# Side-chain replacements in a minibinder against a Reinekea sp. c-type cytochrome

The target is a c-type cytochrome from Reinekea sp.

Target sequence: MKFLKFCSVLLTLSWLSLANGAMADNNGEVLYNQYCSVCHGVIGQGDDRWPGLNDTGDMTAPPHNEKGHTWRHSSDDLVKMTLMGYRDPYNATEILTMPAYEGLLTEHQVLSIIEHIKSWWTPDQIENQRKLNQ

Starting binder: MESEAERRRRRRRRLVERLGERVEELLKEEGIEMTEEEREAWERLQEELKELPPKEAKRAILEFKKVSEEIWELIFDAFMAIRIDDPELFPLPF

Computed backbone of the complex, before any changes:
């Protein structure tokens, strides 16, 4: 009886873990909030100082919502930028100002994040980005 | 041979040259013509970006917005394009 109960709990926990992991891996909103929102804001509003510098003299995180320029890039280019990370070209060090997500996020996961970001864009901005994806 | 500082200066000069080229391409693609004031300020900014210390260069880019918000936005689009197309001008740890 105790062994069977223990096995049942383990199977239930495994099933719940798989379901939660699968949802987190493919949910753009969840992935955005986990990896992006600390810098770009929960609603894509960017750093409060944008367009300006932070305390160390680096460019602040831009908006991803309709007030920014993210929609001016193709999805393929946005994936490349997210995986590669970004260094402010005038930073005196090699330290990235946006982390590289290669090895942390897959291309599919970054595309899911982009779909969440697109929920903030105007119809004209969505259409503009759709044309860049051709 | 060539010091790290000399390599960084040469890369910066090449980056600014590529920035100038990319902004001109975007102007053609968008059908945008600069005014004489915008052109003069843009040419001055490019020379400043080659020579100014990093903080002053960043401020010069931000101050350019006062002259032309439209061209100012193209500068950021051009940096992003160069980063993708010629990432060695934007050295990144991998």

All structures and binding outcomes here come from computer prediction, and none is measured.

## Met80→Ile

Met80→Ile, in the binder's fourth helix, ranks higher than the starting design. Methionine rests against target His73 and Met81, and isoleucine keeps the same partners. A stiffer, branched side chain may fill this spot more snugly, although contacts also shift elsewhere. This mutant becomes the parent, the design on which further replacements are made.

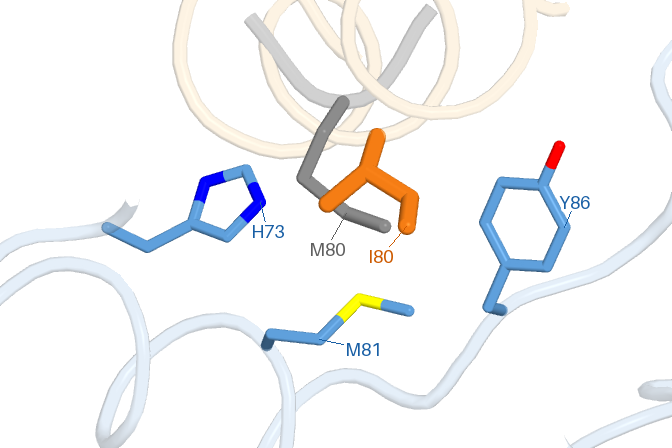
Met80→Ile beside target His73, Met81 and Tyr86, with the old side chain gray, the new one orange and target residues blue. Only one of the repeated predictions is pictured each time, with dashes for its possible hydrogen bonds; some don't hold up in repeat predictions, and the text doesn't count them.

## Ile84→Ala, Leu89→Pro and Leu92→Phe

Together these replacements bring a large predicted loss. In the parent, Ile84 in helix 4 lies against target Asp77, Lys80 and Met81. In the binder's tail, Leu92 meets target Arg87 and Glu94, while Leu89 has no lasting partner. The mutant cannot be placed reliably. Alanine may leave a gap, but the tail changes could matter as much.

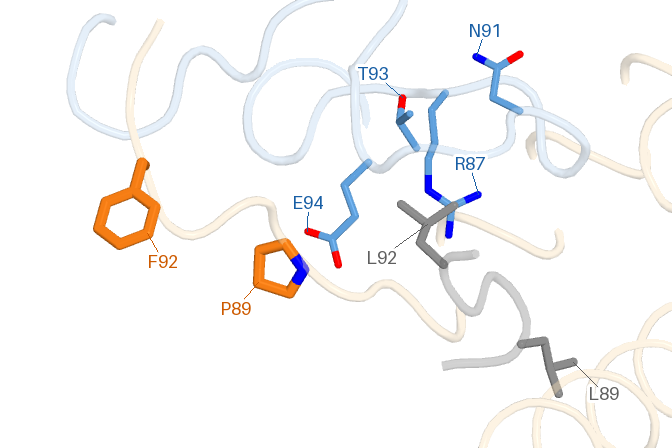
Leu92→Phe and Leu89→Pro overlaid on the parent's pose, near target Arg87, Asn91, Thr93 and Glu94.

## Phe76→Glu

With Phe76→Glu in helix 4, the design ranks lower. The parent's ring leans on target Pro62, whereas the mutant has no dependable binding pose. In this parent, trading a nonpolar contact for a charge seems costly.

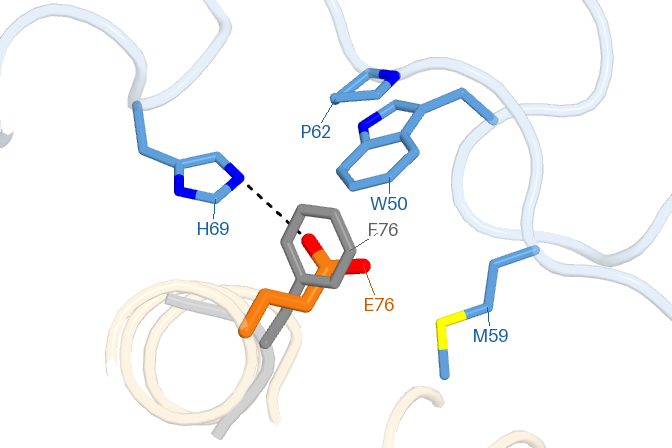
Phe76→Glu with target Trp50, Met59, Pro62 and His69.

## Phe76→Tyr

Phe76→Tyr leaves the ranking about level. The ring moves from target Pro62 to Met59, apparently exchanging one nonpolar contact for a comparable one. The parent keeps phenylalanine.

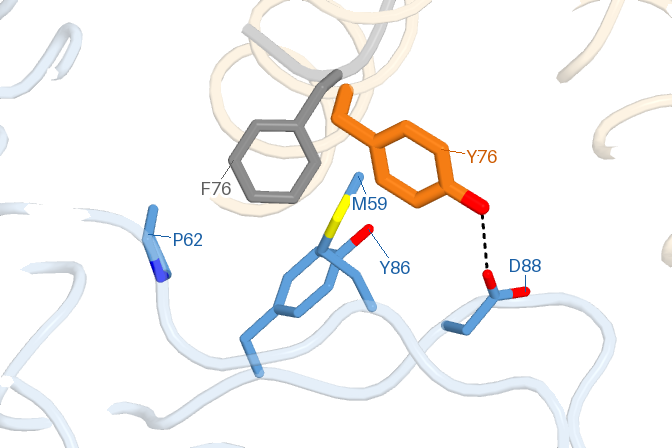
Phe76→Tyr among target Met59, Pro62, Tyr86 and Asp88.

## Leu15→His, Phe76→Tyr and Arg83→Glu

This mutant ranks far lower. In the parent, Leu15 in helix 1 touches target Pro89. Arg83 in helix 4 lies along target Met84 and Tyr86 and hydrogen-bonds to the backbone of Met84 and Gly85. No trustworthy pose emerges for the mutant. Since Tyr76 is tolerated alone, suspicion falls on the more polar His15 and on Glu83, which cannot donate hydrogen bonds as arginine does.

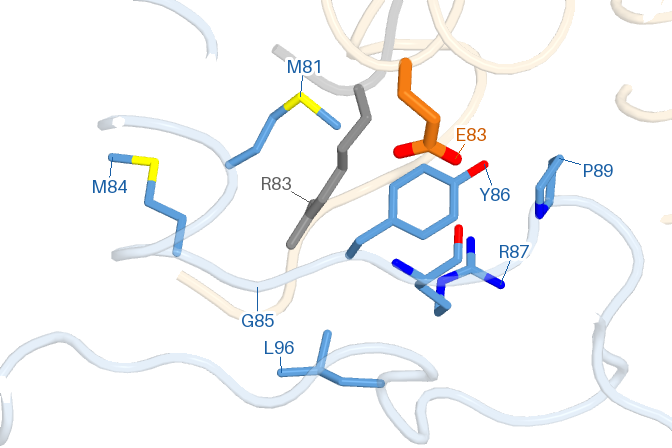
Arg83→Glu with target Met81, Met84, Gly85, Tyr86, Arg87 and Pro89.

## Leu15→Val, Phe76→Arg and Ile80→Thr

The prediction for this combination is a large loss. The parent's Leu15 meets target Pro89, its Phe76 meets Pro62, and its Ile80 meets His73 and Met81. Each becomes smaller or more polar, and the mutant's placement is uncertain. Reduced nonpolar packing is a plausible cause, though no single replacement can be blamed.

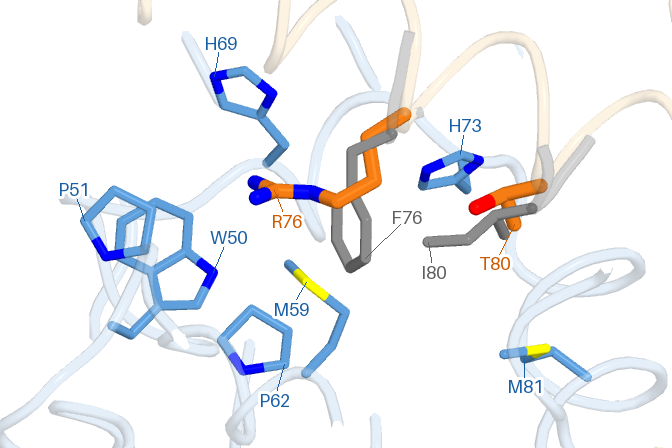
Ile80→Thr and Phe76→Arg overlaid on the parent's pose, near target Met59, Pro62, His73 and Met81.

## Ile84→Leu

Ile84→Leu makes little difference to the ranking. Leucine, an isomer of isoleucine, covers the same target residues, Asp77, Lys80 and Met81. The parent is retained.

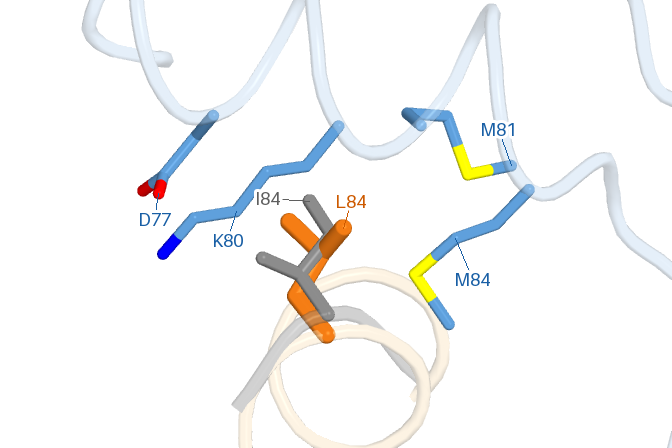
Ile84→Leu against target Asp77, Lys80, Met81 and Met84.

## Val16→Ile, Ile61→Trp and Ile84→His

A large predicted loss follows these replacements. In the parent, Val16 in helix 1 only grazes target Tyr90, while Ile61 in helix 3 presses against it. The mutant yields no reliable pose. Tryptophan might crowd that tyrosine, or histidine might fit poorly where Ile84 meets target Met81.

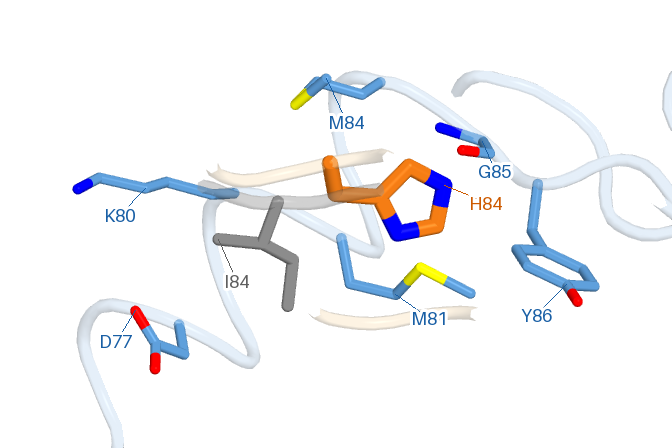
Ile84→His overlaid on the parent's pose, beside target Asp77, Lys80, Met81 and Met84.

## Lys58→Gln, Arg59→Glu and Arg83→Tyr

This mutant ranks higher and becomes the parent. In helix 3, Lys58 hydrogen-bonds to the target's Gly57 backbone and Asn91, whereas Gln58 settles against Leu53 and Tyr90. Binder position 59 has no steady partner in either form. Tyr83 gives up arginine's hydrogen bonds to the target backbone, but keeps Met84 and Tyr86 and reaches Arg87. Better packing at 58 and 83 may explain the predicted gain, but their shares cannot be separated.

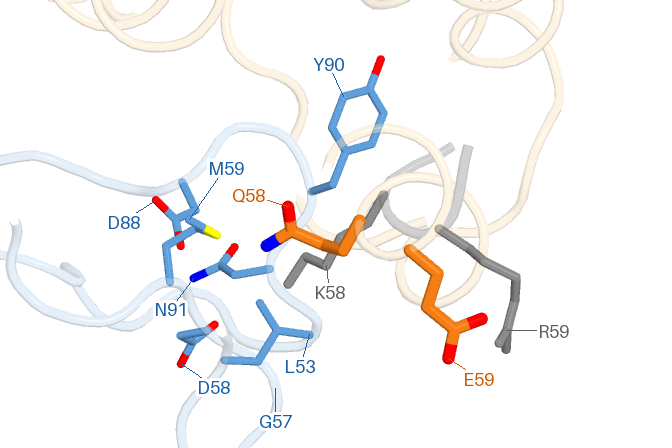
Lys58→Gln and Arg59→Glu near target Leu53, Gly57, Tyr90 and Asn91.

## Ile84→Leu in the new parent

This time Ile84→Leu gives a predicted gain and is carried forward. Leucine retains target Asp77, Lys80 and Met81, and its backbone adds a hydrogen bond to Lys80. Next door, binder Tyr83 picks up a hydrogen bond to the target's Gly85 backbone. The same replacement was neutral beside Arg83, so its value seems to depend on its surroundings.

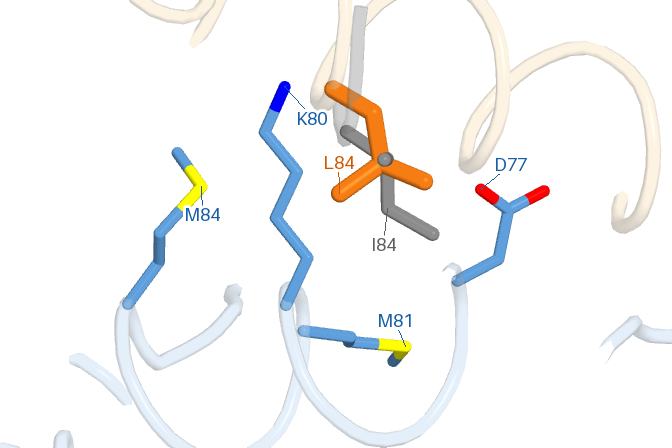
Ile84→Leu with target Asp77, Lys80, Met81 and Met84.

## Lys65→Ala, Trp72→Phe and Phe76→Glu

The design carrying these replacements ranks higher and takes over as parent. Ala65 in helix 3 drops lysine's marginal contact with target Pro51. In helix 4, Phe72 preserves tryptophan's packing on target Trp50 and Pro51. Glu76 gives up target Met59 and His69 and sits near the like-charged Asp88, while binder Asp77 gains a hydrogen bond to His69 but loses a salt bridge to Arg72.

These contacts do not readily explain the result. Glu76 alone ranked lower in an earlier parent, so it may be a passenger here.

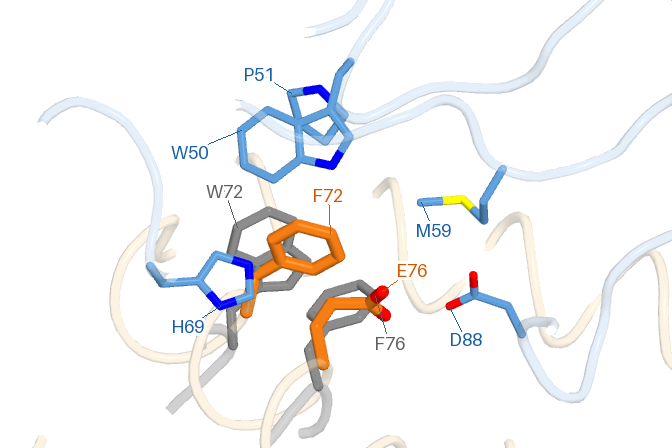
Phe76→Glu and Trp72→Phe with target Trp50, Pro51, Met59, His69 and Asp88.

## Glu30→Arg, Pro54→Ser and Phe72→Ile

These replacements rank far below the parent. Glu30, in helix 1, forms a salt bridge with target Arg72, which the like-charged Arg30 cannot keep. Ile72 lets go of target Trp50 and Pro51, and binder Leu62 also slips off Pro51 and Gly52. Ser54 in helix 3 meets target Tyr90 more fully than proline does, but that probably cannot offset the lost packing and salt bridge.

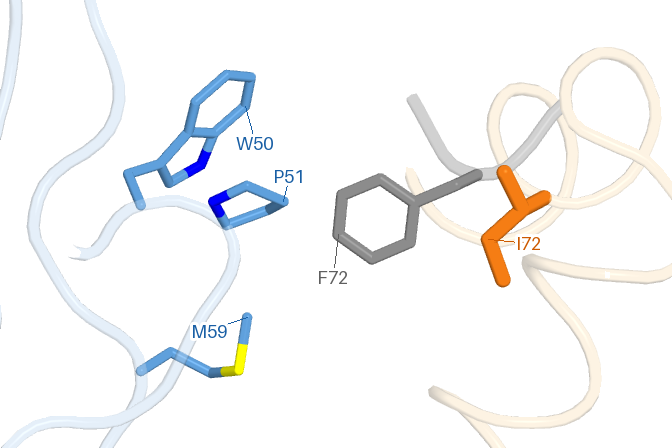
Phe72→Ile beside target Trp50, Pro51 and Met59.

## Leu62→Val

For Leu62→Val in helix 3, the ranking is essentially unchanged. The shorter valine no longer reaches target Pro51 but holds on to Gly52, Leu53 and Met59, which appears sufficient. Leucine stays.

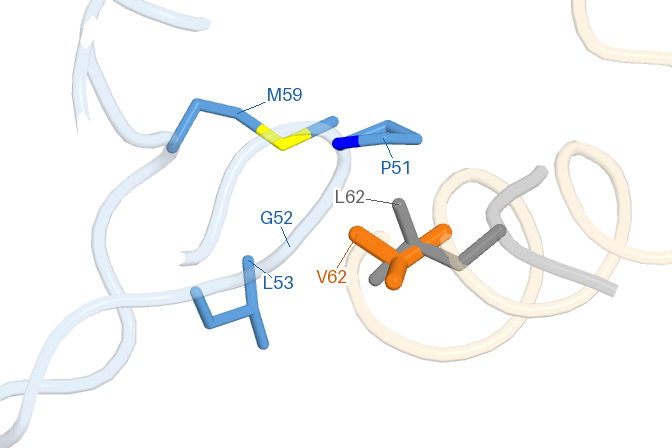
Leu62→Val against target Pro51, Gly52, Leu53 and Met59.

## Glu2→Leu

Glu2→Leu brings neither a predicted gain nor a loss. Neither side chain engages the target from this loop at the binder's N-terminus. Contacts shift elsewhere without a net effect, and the replacement is not kept.

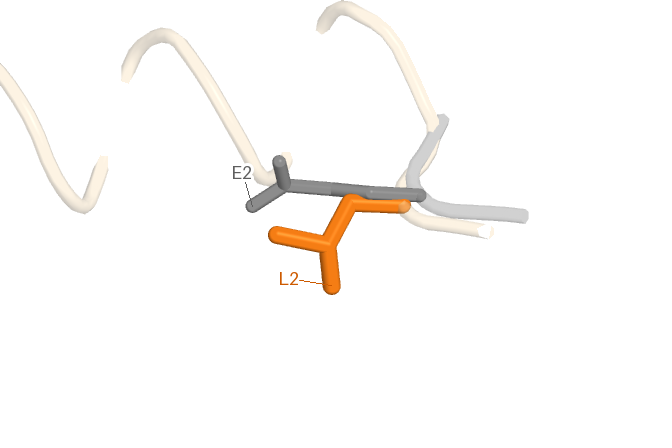
Glu2→Leu, with no target residue near enough to show.

## Gln58→Glu, Glu70→Arg and Phe72→Met

Here the predicted loss is large. The parent's Gln58 packs against target Leu53 and Tyr90 and hydrogen-bonds to the Tyr90 backbone and Asn91. Glu58 stays by Tyr90 and Asn91, but loses Leu53 and brings a negative charge close to target Asp88. Arg70 in helix 4 abandons glutamate's faint contact with target Arg72, and Met72 fails to hold Trp50 and Pro51. Charge repulsion and the missing ring could both contribute.

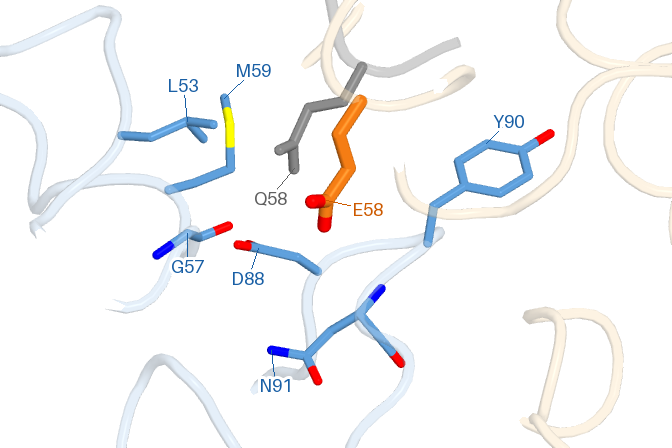
Gln58→Glu among target Leu53, Asp88, Tyr90 and Asn91.

## Asp85→Glu

The Asp85→Glu mutant ranks about even with the parent and is set aside. Neither acid has a steady target partner from this helix 4 position, so the extra methylene has little to act on.

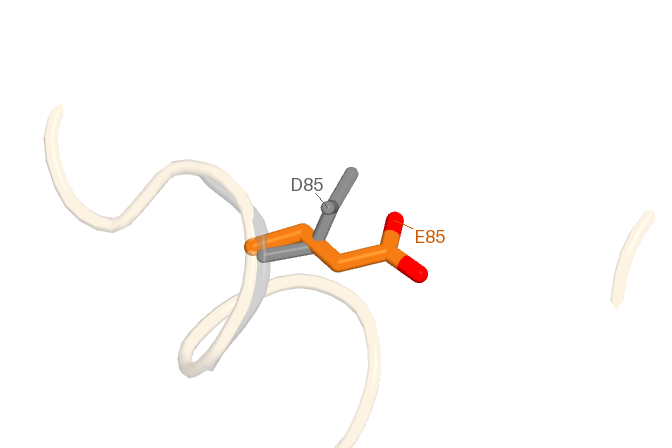
Asp85→Glu, with no target residue within drawing range.

## Glu30→Ser, Gln58→Asn and Phe72→Pro

Combined, these replacements rank lower. Ser30 forfeits the salt bridge to target Arg72. Pro72 loses target Trp50 and Pro51 and may also distort its helix. The shorter Asn58 keeps target Leu53 and adds Met59, but moves its hydrogen bonds from Tyr90 and Asn91 to the Gly57 backbone and Asp88. Those new bonds apparently do not make up for the losses.

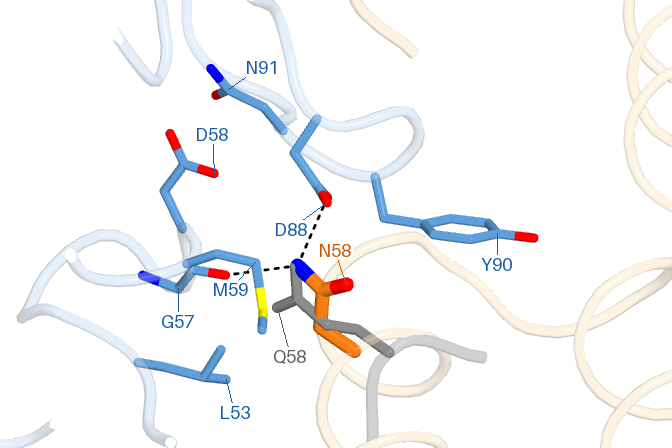
Gln58→Asn with target Leu53, Gly57, Met59, Asp88, Tyr90 and Asn91.

## Glu69→Asp

No real change in rank comes from Glu69→Asp. From the loop before helix 4, glutamate just brushes target Trp50, and the shorter aspartate falls out of reach. That contact seems dispensable, and the parent stands.

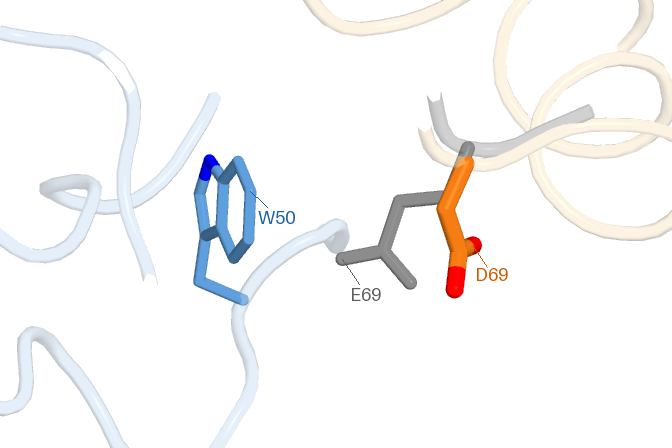
Glu69→Asp near target Trp50.

## The final design and what the target favors

The best design carries Lys58→Gln, Arg59→Glu, Lys65→Ala, Trp72→Phe, Phe76→Glu, Met80→Ile, Arg83→Tyr and Ile84→Leu. It ranks far higher than the start, with a confidently predicted interface.

Final binder: MESEAERRRRRRRRLVERLGERVEELLKEEGIEMTEEEREAWERLQEELKELPPKEAQEAILEFAKVSEEIFELIEDAFIAIYLDDPELFPLPF

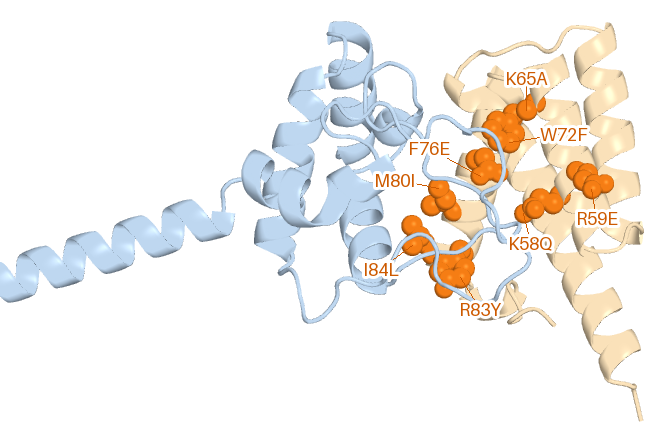
The whole final complex, with the target pale blue, the binder pale orange and side chains that differ from the start as orange spheres.

The predictions favor branched nonpolar residues on helix 4: Ile80 against target His73 and Met81, and Leu84 against Asp77, Lys80 and Met81. These are the only predicted gains traced to single replacements. Beside them, binder Tyr83 covers target Met84 and Tyr86.

The target's Trp50–Leu53 loop appears to want an aromatic ring at binder position 72 and leucine or valine at 62. Every mutant without that ring ranks lower, although each carries other replacements too. Target Pro89 is covered by binder Leu15, Phe79 and Phe90, and target Tyr90 by Arg12, Leu49, Ala57 and Ile61.

Among polar contacts, the predictions favor a neutral glutamine at binder position 58, an acid at 30 facing target Arg72, and binder Asp77 hydrogen-bonding to target His69 and His73. Position 76 depends on context, while the replacements tried at 2, 69 and 85 change little.

With the caution that the evidence comes from combined replacements, the predictions argue against an acid at 58 or 83, a bulky ring at 61, and smaller or more polar side chains at 15, 80 and 84.